# Shaping a minibinder for a PemK/MazF family toxin

How can a small helical protein hold a surface where greasy side chains lie among charges and exposed backbone? It has to cover the nonpolar parts without stranding polar groups that would otherwise bond to water. That is the problem posed by this type II toxin-antitoxin system PemK/MazF family toxin from Verrucomicrobiota. Every structure and binding outcome here comes from computation rather than experiment.

Target sequence: MKPWDIYTWNFPHGKHPAVIIGPEPRCDNPDLEYVNVLACQSKRALRPARIIETILDEADGLDWPTLCRCDIIYLAPKAELTARRGRVCLERQKDMGARIIRLFGLLRG

Starting binder, 83 residues: GNDDDEDISFEEFKKKLKKLFKQYGVSKADYDEIVKQVSKFPDSYYNSVLKLADALFEQAKKHPDVTTDSQVQVIAQLLKSAQ

Predicted complex (target, then binder):
Amino acid sequence: MKPWDIYTWNFPHGKHPAVIIGPEPRCDNPDLEYVNVLACQSKRALRPARIIETILDEADGLDWPTLCRCDIIYLAPKAELTARRGRVCLERQKDMGARIIRLFGLLRG
Amino acid sequence: GNDDDEDISFEEFKKKLKKLFKQYGVSKADYDEIVKQVSKFPDSYYNSVLKLADALFEQAKKHPDVTTDSQVQVIAQLLKSAQ
């Protein structure tokens, strides 16, 4: 696995796509158990993405429009990350990086 | 008040970052790297970087195999992607 890969993880709120944030040295080292991830969910209604969200789609290897939350960073065991689904495209990696940093904690207080 | 979201100067960011890194025992090398990367961004990023660092370092406290150095690497990767 590498940063920006999309896997599947059983989040506390259910099984959803997970975007790997890394860091890369933890991804690459088999002796390290955890990586940081973002939570996604399938976009069932065609509403605009919130300022804290990015829409992922077929350009990222997903068959359905998917909302990715950029304001909550989870720590996930690598062994629980399954079913690789794709990789966030380069253009969206830039947008998501900026959203995570600039908007982090904006809604958390 | 409504003034708790004001941007801070780069000098104030460096002071707050240094205090935060000392609190979590993060190395000077990691501090220097984050200062270098953040200097490339507008001041509207500074408070968000501080909040992100605090949250990621708190995660490291709960997971002994996750180090503060590796959480600095997450921040640096995100800054590099955002550039």
């Amino acid at each position: 696995m590498k940063p920006w890969d999309i896997y599947t993880w059983n989040f506390p709120h259910g099984k959803h796509p997970a975007v790997i944030i890394g860091p890369e040295p933890r991804c690459d080292n088999p002796d390290l158990e955890y990586v940081n991830v973002l939570a996604c969910q399938s976009k069932r209604a065609l509403r605009p993405a919130r300022i804290i969200e990015t829409i992922l789609d077929e350009a990222d290897g997903l068959d359905w429009p998917t909302l990715c939350r950029c304001d909550i960073i989870y720590l996930a065991p690598k062994a629980e990350l399954t079913a690789r689904r794709g990789r966030v495209c380069l253009e969206r990696q830039k947008d998501m990086g900026a959203r995570i940093i600039r908007l982090f904690g904006l809604l958390r207080g | 008040g409504n003034d708790d979201d004001e941007d801070i100067s780069f000098e104030e960011f460096k002071k707050k970052l240094k205090k935060l890194f000392k609190q979590y025992g993060v190395s000077k090398a990691d501090y220097d790297e984050i200062v270098k990367q953040v200097s490339k961004f507008p001041d509207s990023y500074y408070n968000s970087v501080l909040k992100l660092a605090d949250a990621l370092f708190e995660q490291a406290k709960k997971h002994p195999d996750v180090t503060t150095d590796s959480q600095v690497q997450v921040i640096a990767q995100l800054l590099k992607s955002a550039q």

Binder helices 3 and 4 and the loop between them face the toxin. Edits are always in the binder, and each mutant is built on and compared with the current lead, initially the starting design.

## The loop and the hydrophobic patch

Q: Helix 2's S39 has no steady target contact, while loop residue H63 rests against target Y34 and L75. What do S39G and H63N do together?

A: Computed binding goes up, and this mutant becomes the current lead. G39 makes no steady contact either, and N63 keeps only L75. Binder S48 gains hydrogen bonds to the backbone of target I100, L103 and F104, which may explain the gain, though neither edit can be credited alone.

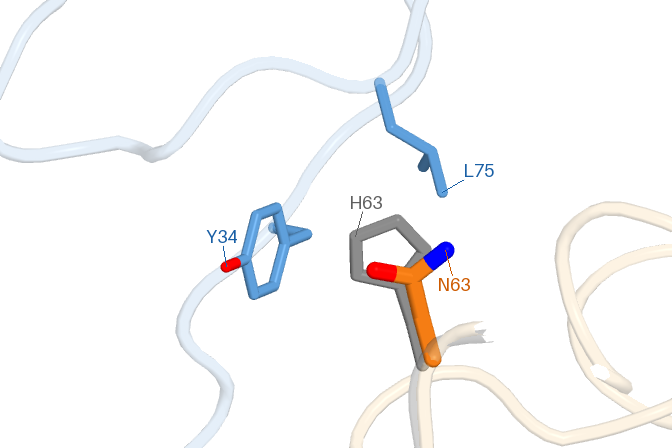
H63N beside target Y34 and L75, with the old side chain gray, the new one orange and target residues blue. These views use one predicted model apiece and draw its polar contacts as dashes; the text follows the consensus of the predictions, so the two can differ.

Q: V49 in helix 3 grazes target I101, and L78 in helix 4 nestles among target W4, I100 and I101. How do V49I and L78H fare?

A: The pair is predicted to bind far worse, with no reliable pose. A polar histidine in a greasy patch is the likelier culprit, but V49I may contribute.

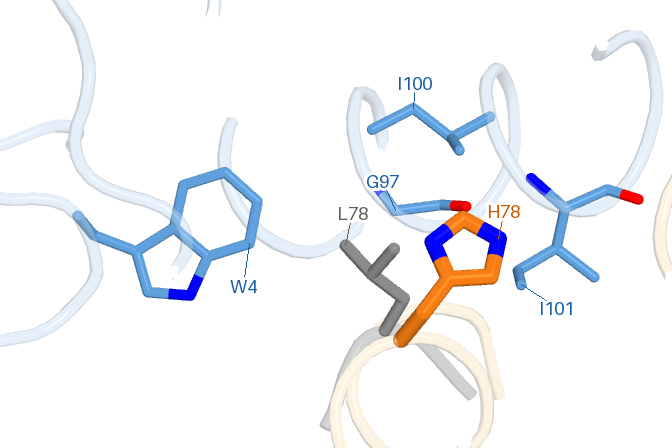
L78H laid onto the earlier pose, with target W4, G97, I100 and I101.

Q: Helix 4's Q77 touches target P23 and hydrogen-bonds to the backbone of target E24. What happens with Q77I?

A: Computed binding hardly moves, so the lead stays. Isoleucine gives up the hydrogen bond and lies against target W4 and P23, while binder S70 and V74 lose contacts. The new nonpolar packing may roughly offset those losses.

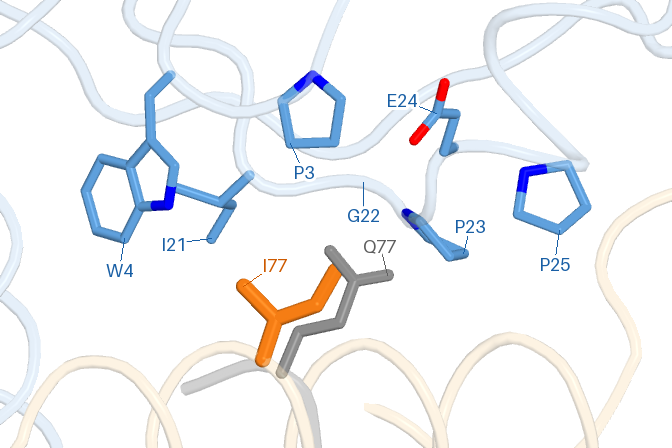
Q77I near target W4, P23 and E24.

Q: L56 in helix 3 leans on target I73. What does L56W do?

A: It is strongly disfavored by the calculation, and no dependable pose emerges. The indole ring is probably too bulky for the space leucine fills.

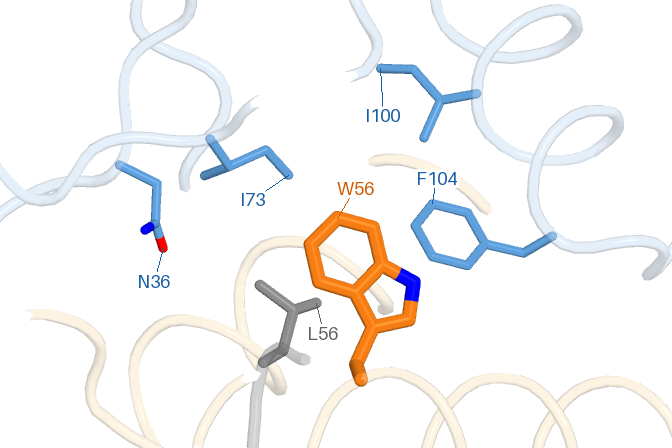
L56W with target N36, I73, I100 and F104.

## Around the target's R26

Q: Helix 3's N47 brushes target L106. Loop residue D65 touches target Y34 and hydrogen-bonds to the backbone of target E33, close to that residue's like charge. What follows from N47L with D65P?

A: The modelled interaction gets much weaker. L47 has no steady contact, P65 keeps only Y34, and binder S48 loses its bonds to target I100 and I101. Proline has no polar side chain or backbone NH to offer, which plausibly matters, though the edits are not separated.

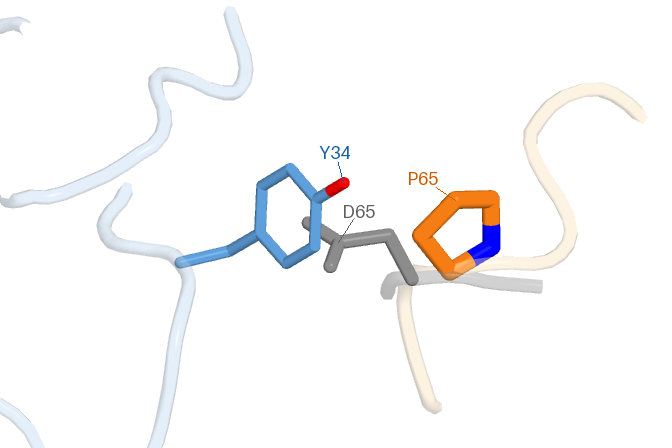
D65P beside target Y34, with the old binder laid onto the new pose.

Q: V74 in helix 4 sits against target P23. How does V74A compare?

A: It is expected to hurt. Alanine still reaches P23, so the list of partners does not explain the drop. The smaller side chain may simply fill the space less well.

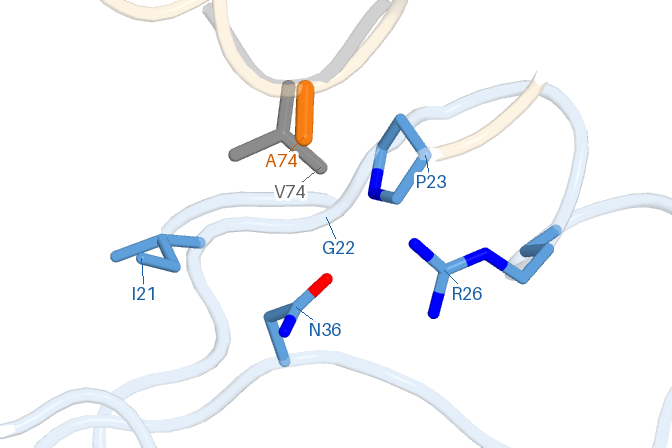
V74A near target I21, G22 and P23.

Q: Binder D65 meets target E33 and Y34, and helix 4's L79 touches target I101. What about D65E with L79Y?

A: Computed binding goes down sharply. E65 keeps the backbone bond and the nearby like charge but shifts its packing from Y34 to E33, while Y79 stays on I101. Binder S81 gains a bond to target W4, and S48 loses its bond to target I100. Either larger side chain could be disturbing the fit.

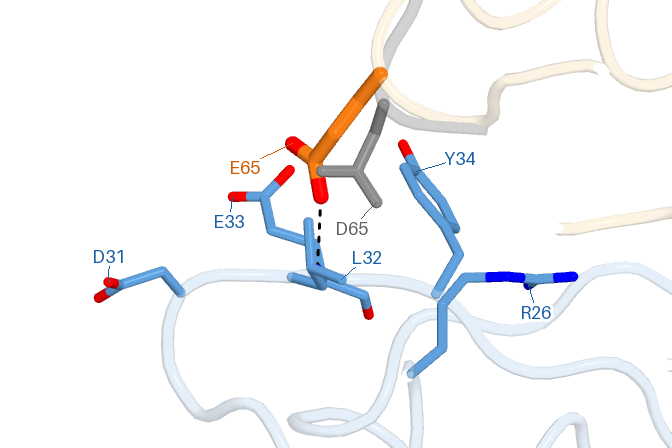
D65E with target R26, E33 and Y34.

Q: What if binder L79, resting on target I101, receives the single edit L79V?

A: The mutant is predicted to bind about as well, and the lead is unchanged. Valine still touches I101, so a smaller aliphatic group seems sufficient.

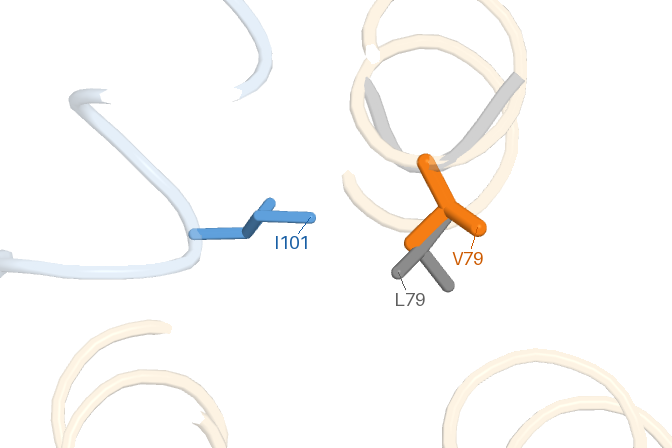
L79V beside target I101.

Q: S70 in helix 4 lies against target R26. What does S70E bring?

A: The modelled interaction gets weaker. E70 does form a salt bridge with R26, and binder Q71 gains a bond to target N36, so the contacts leave the result unexplained. An exposed charge pair may not repay the cost of shedding water.

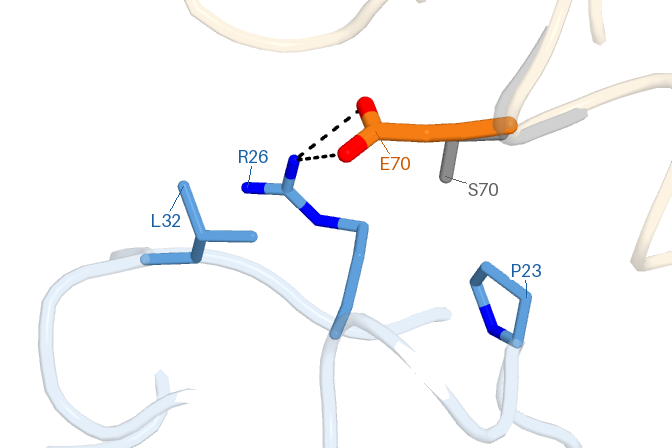
S70E with target P23, R26 and L32.

## Helix 4 and its neighbors

Q: S81 in helix 4 skims target W4, Q93, K94 and G97. What is the effect of S81A?

A: This edit is expected to help, and it joins S39G and H63N in the current lead. A81 only grazes W4, Q93 and K94, while binder N63 gains contact with target Y34 and Q71 bonds to target N36. Alanine favors helices and may steady this one, an indirect route to a better fit.

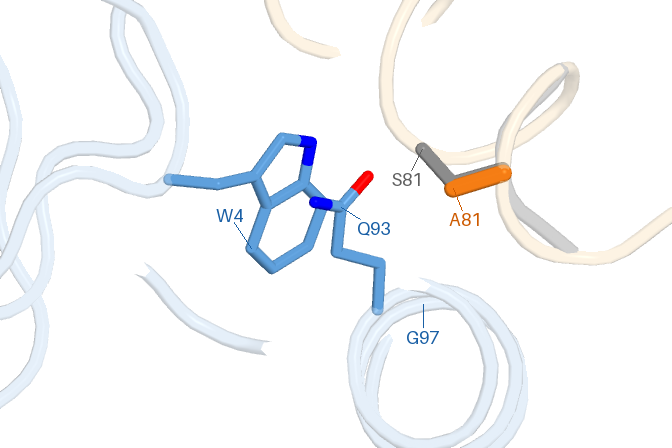
S81A with target W4, Q93 and G97.

Q: Helix 3's Q59 hydrogen-bonds to target N36 and the backbone of target I73, and binder V74 touches target P23. How do Q59M and V74W fare?

A: They are heavily disfavored by the calculation. M59 touches I73 but loses the hydrogen bonds. W74 spreads over target I21, G22, P23, N36 and I73 and bonds to the I21 backbone, yet binder S48 loses its bonds to target I100, I101 and L103. Lost polar pairing, a ring that pries the binder aside, or both could be responsible.

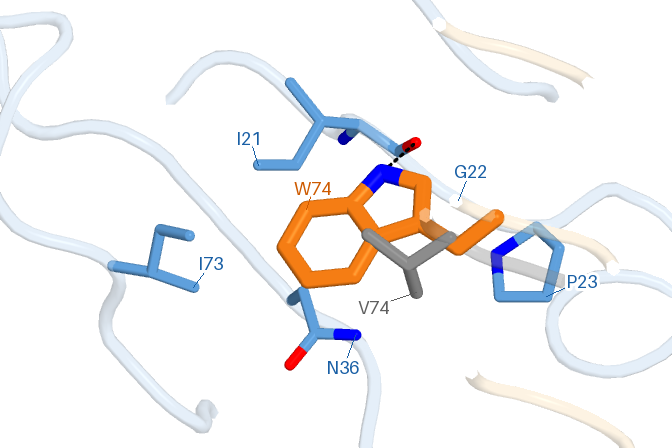
V74W with target I21, G22, P23, N36 and I73.

Q: Loop residue V66 touches target L75, and binder Q77 now meets target P3 and bonds to the backbone of target I21. What do V66D and Q77R do?

A: Computed binding falls steeply, and the binder finds no convincing placement. Both edits put charge beside nonpolar groups, so either may be costly.

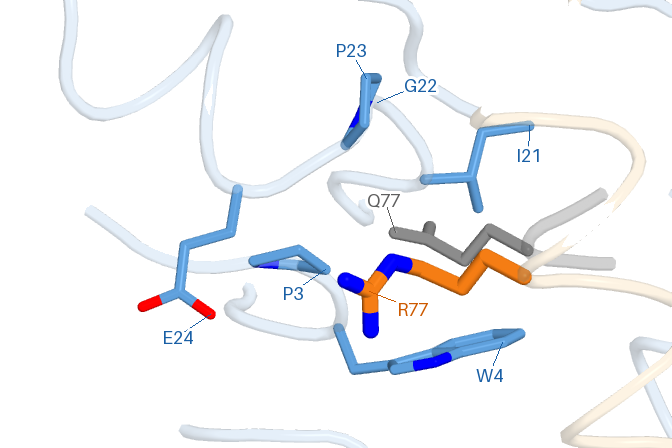
Q77R near target P3, W4 and I21.

Q: Binder Q59 bonds to target N36 and I73, and binder L78 contacts target W4, I100 and I101. What comes of Q59E with L78V?

A: This mutant is predicted to bind much worse. E59 keeps N36 and touches target L75 but loses the I73 bond, perhaps because glutamate cannot donate to a backbone carbonyl. V78 trades W4 for target G97, and binder S48 again loses bonds to target I100, I101 and L103. The blame cannot be divided.

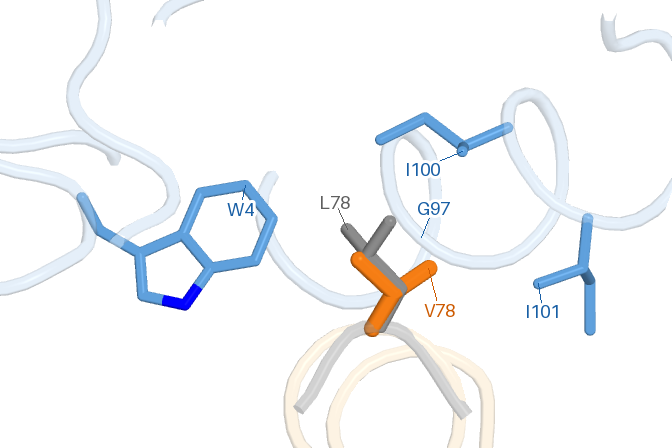
L78V with target W4, G97, I100 and I101.

## The loop and the target's P23

Q: In the current lead, binder D65 has a salt bridge and a backbone hydrogen bond with target R26. It also touches target L32, E33 and Y34, bonding to the backbone of the latter pair. What does D65L do?

A: The modelled interaction becomes far weaker. Leucine retains only Y34 contact, and binder S48 loses bonds to target I100 and I101. This lone edit suggests that aspartate's short, charged side chain anchors the loop, consistent with the proline and glutamate mutants.

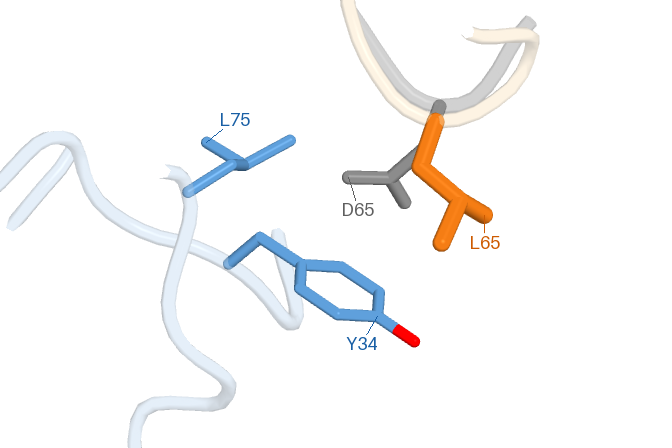
D65L with target Y34 and L75, the old binder laid onto the new pose.

Q: Binder V74 rests on target P23, and binder A81 lightly meets target W4, Q93 and K94. How about V74L with A81H?

A: The combination is expected to hurt. L74 adds target I21, G22 and N36, while H81 bonds to W4 and presses on Q93. However, binder Q71, A82 and Q83 lose contacts with target N36, G97 and K94 respectively. Extra bulk at either position may push the helix out of place.

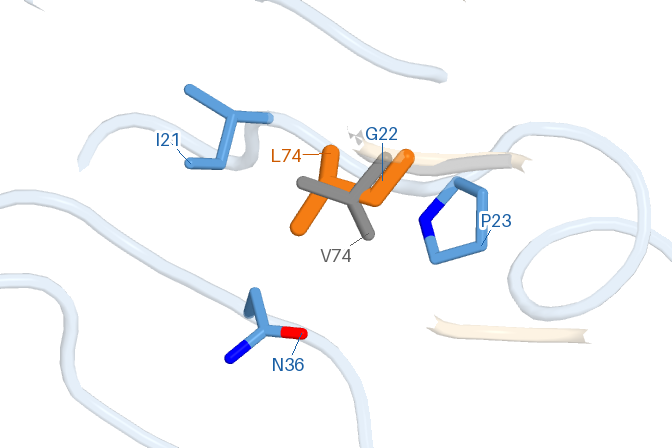
V74L with target I21, G22, P23 and N36.

Q: Binder V66 touches target L75. What changes with V66I?

A: Computed binding stays about level, and the edit is not kept. Isoleucine also reaches target R26 and Y34, so there seems to be spare room but little reward for filling it.

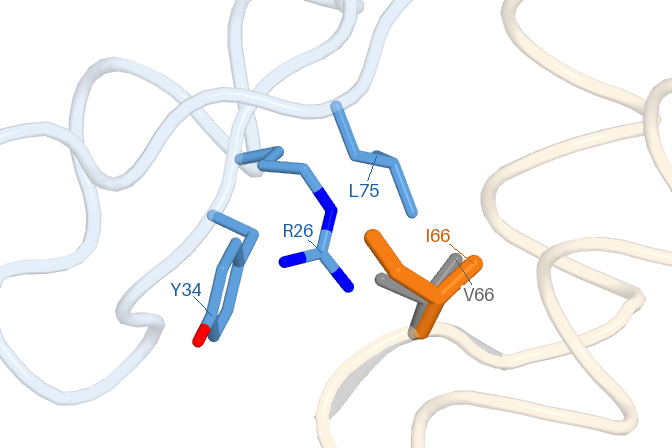
V66I with target R26, Y34 and L75.

Q: Binder L56 meets target I73, and binder V74 meets target P23. What results from L56F with V74I?

A: The calculation strongly disfavors them and yields no trustworthy pose. As with L56W, an aromatic ring may overcrowd position 56, though V74I could share the blame.

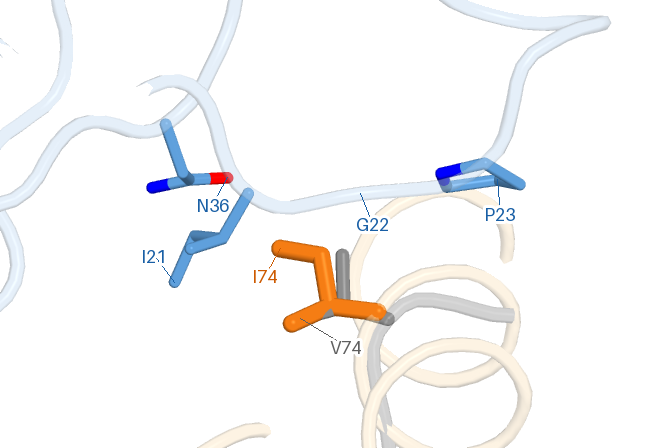
V74I with target I21, G22, P23 and N36.

Q: Binder N63 lies against target Y34 and L75. What does restoring histidine with N63H do?

A: Predicted binding is essentially unchanged, so N63 stays. Histidine touches the same residues, while binder V66 gains target R26 and D65 loses some contacts with target L32, E33 and Y34. Position 63 appears to accept either side chain, which leaves the source of the first mutant's gain uncertain.

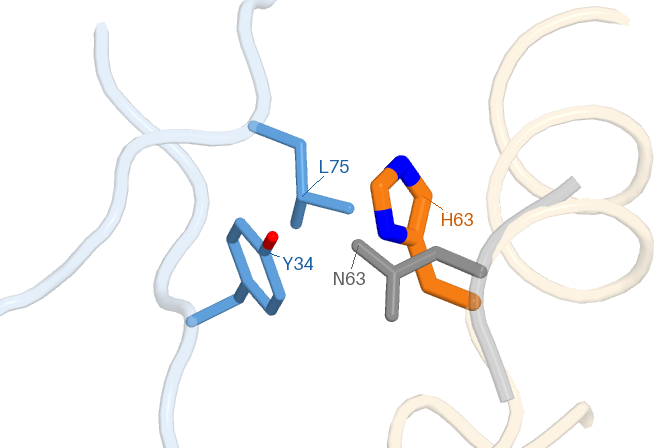
N63H beside target Y34 and L75.

## What the target wants

The best design carries S39G, H63N and S81A. It is predicted to bind better than the start, with a confidently modelled interface.

Final binder: GNDDDEDISFEEFKKKLKKLFKQYGVSKADYDEIVKQVGKFPDSYYNSVLKLADALFEQAKKNPDVTTDSQVQVIAQLLKAAQ

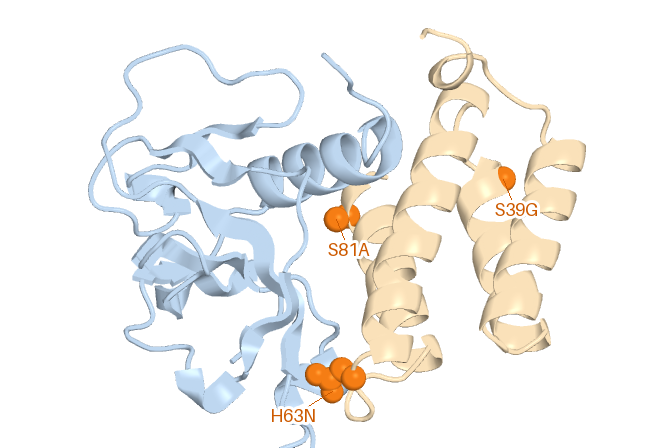
The final complex, with the target pale blue, the binder pale orange and side chains that differ from the start as orange spheres.

The predictions favor aliphatic side chains of closely matched size: binder L56 against target I73, V74 against target P23, and, on evidence from paired edits, L78 among target W4, I100 and I101. They also favor polar anchors, most clearly binder D65 beside target R26, E33 and Y34. Binder Q59's bonds to target N36 and I73 look worth keeping, as do S48's bonds to the target backbone from I100 to F104, which thin out in several mutants predicted to bind much worse.

Alanine is preferred to serine at binder position 81, while positions 63, 66, 77 and 79 each tolerate the alternative tried alone. The predictions argue against aromatic bulk at 56, shrinking 74, replacing the aspartate at 65 and adding a glutamate at 70. Extra contacts count for little when the fit elsewhere suffers.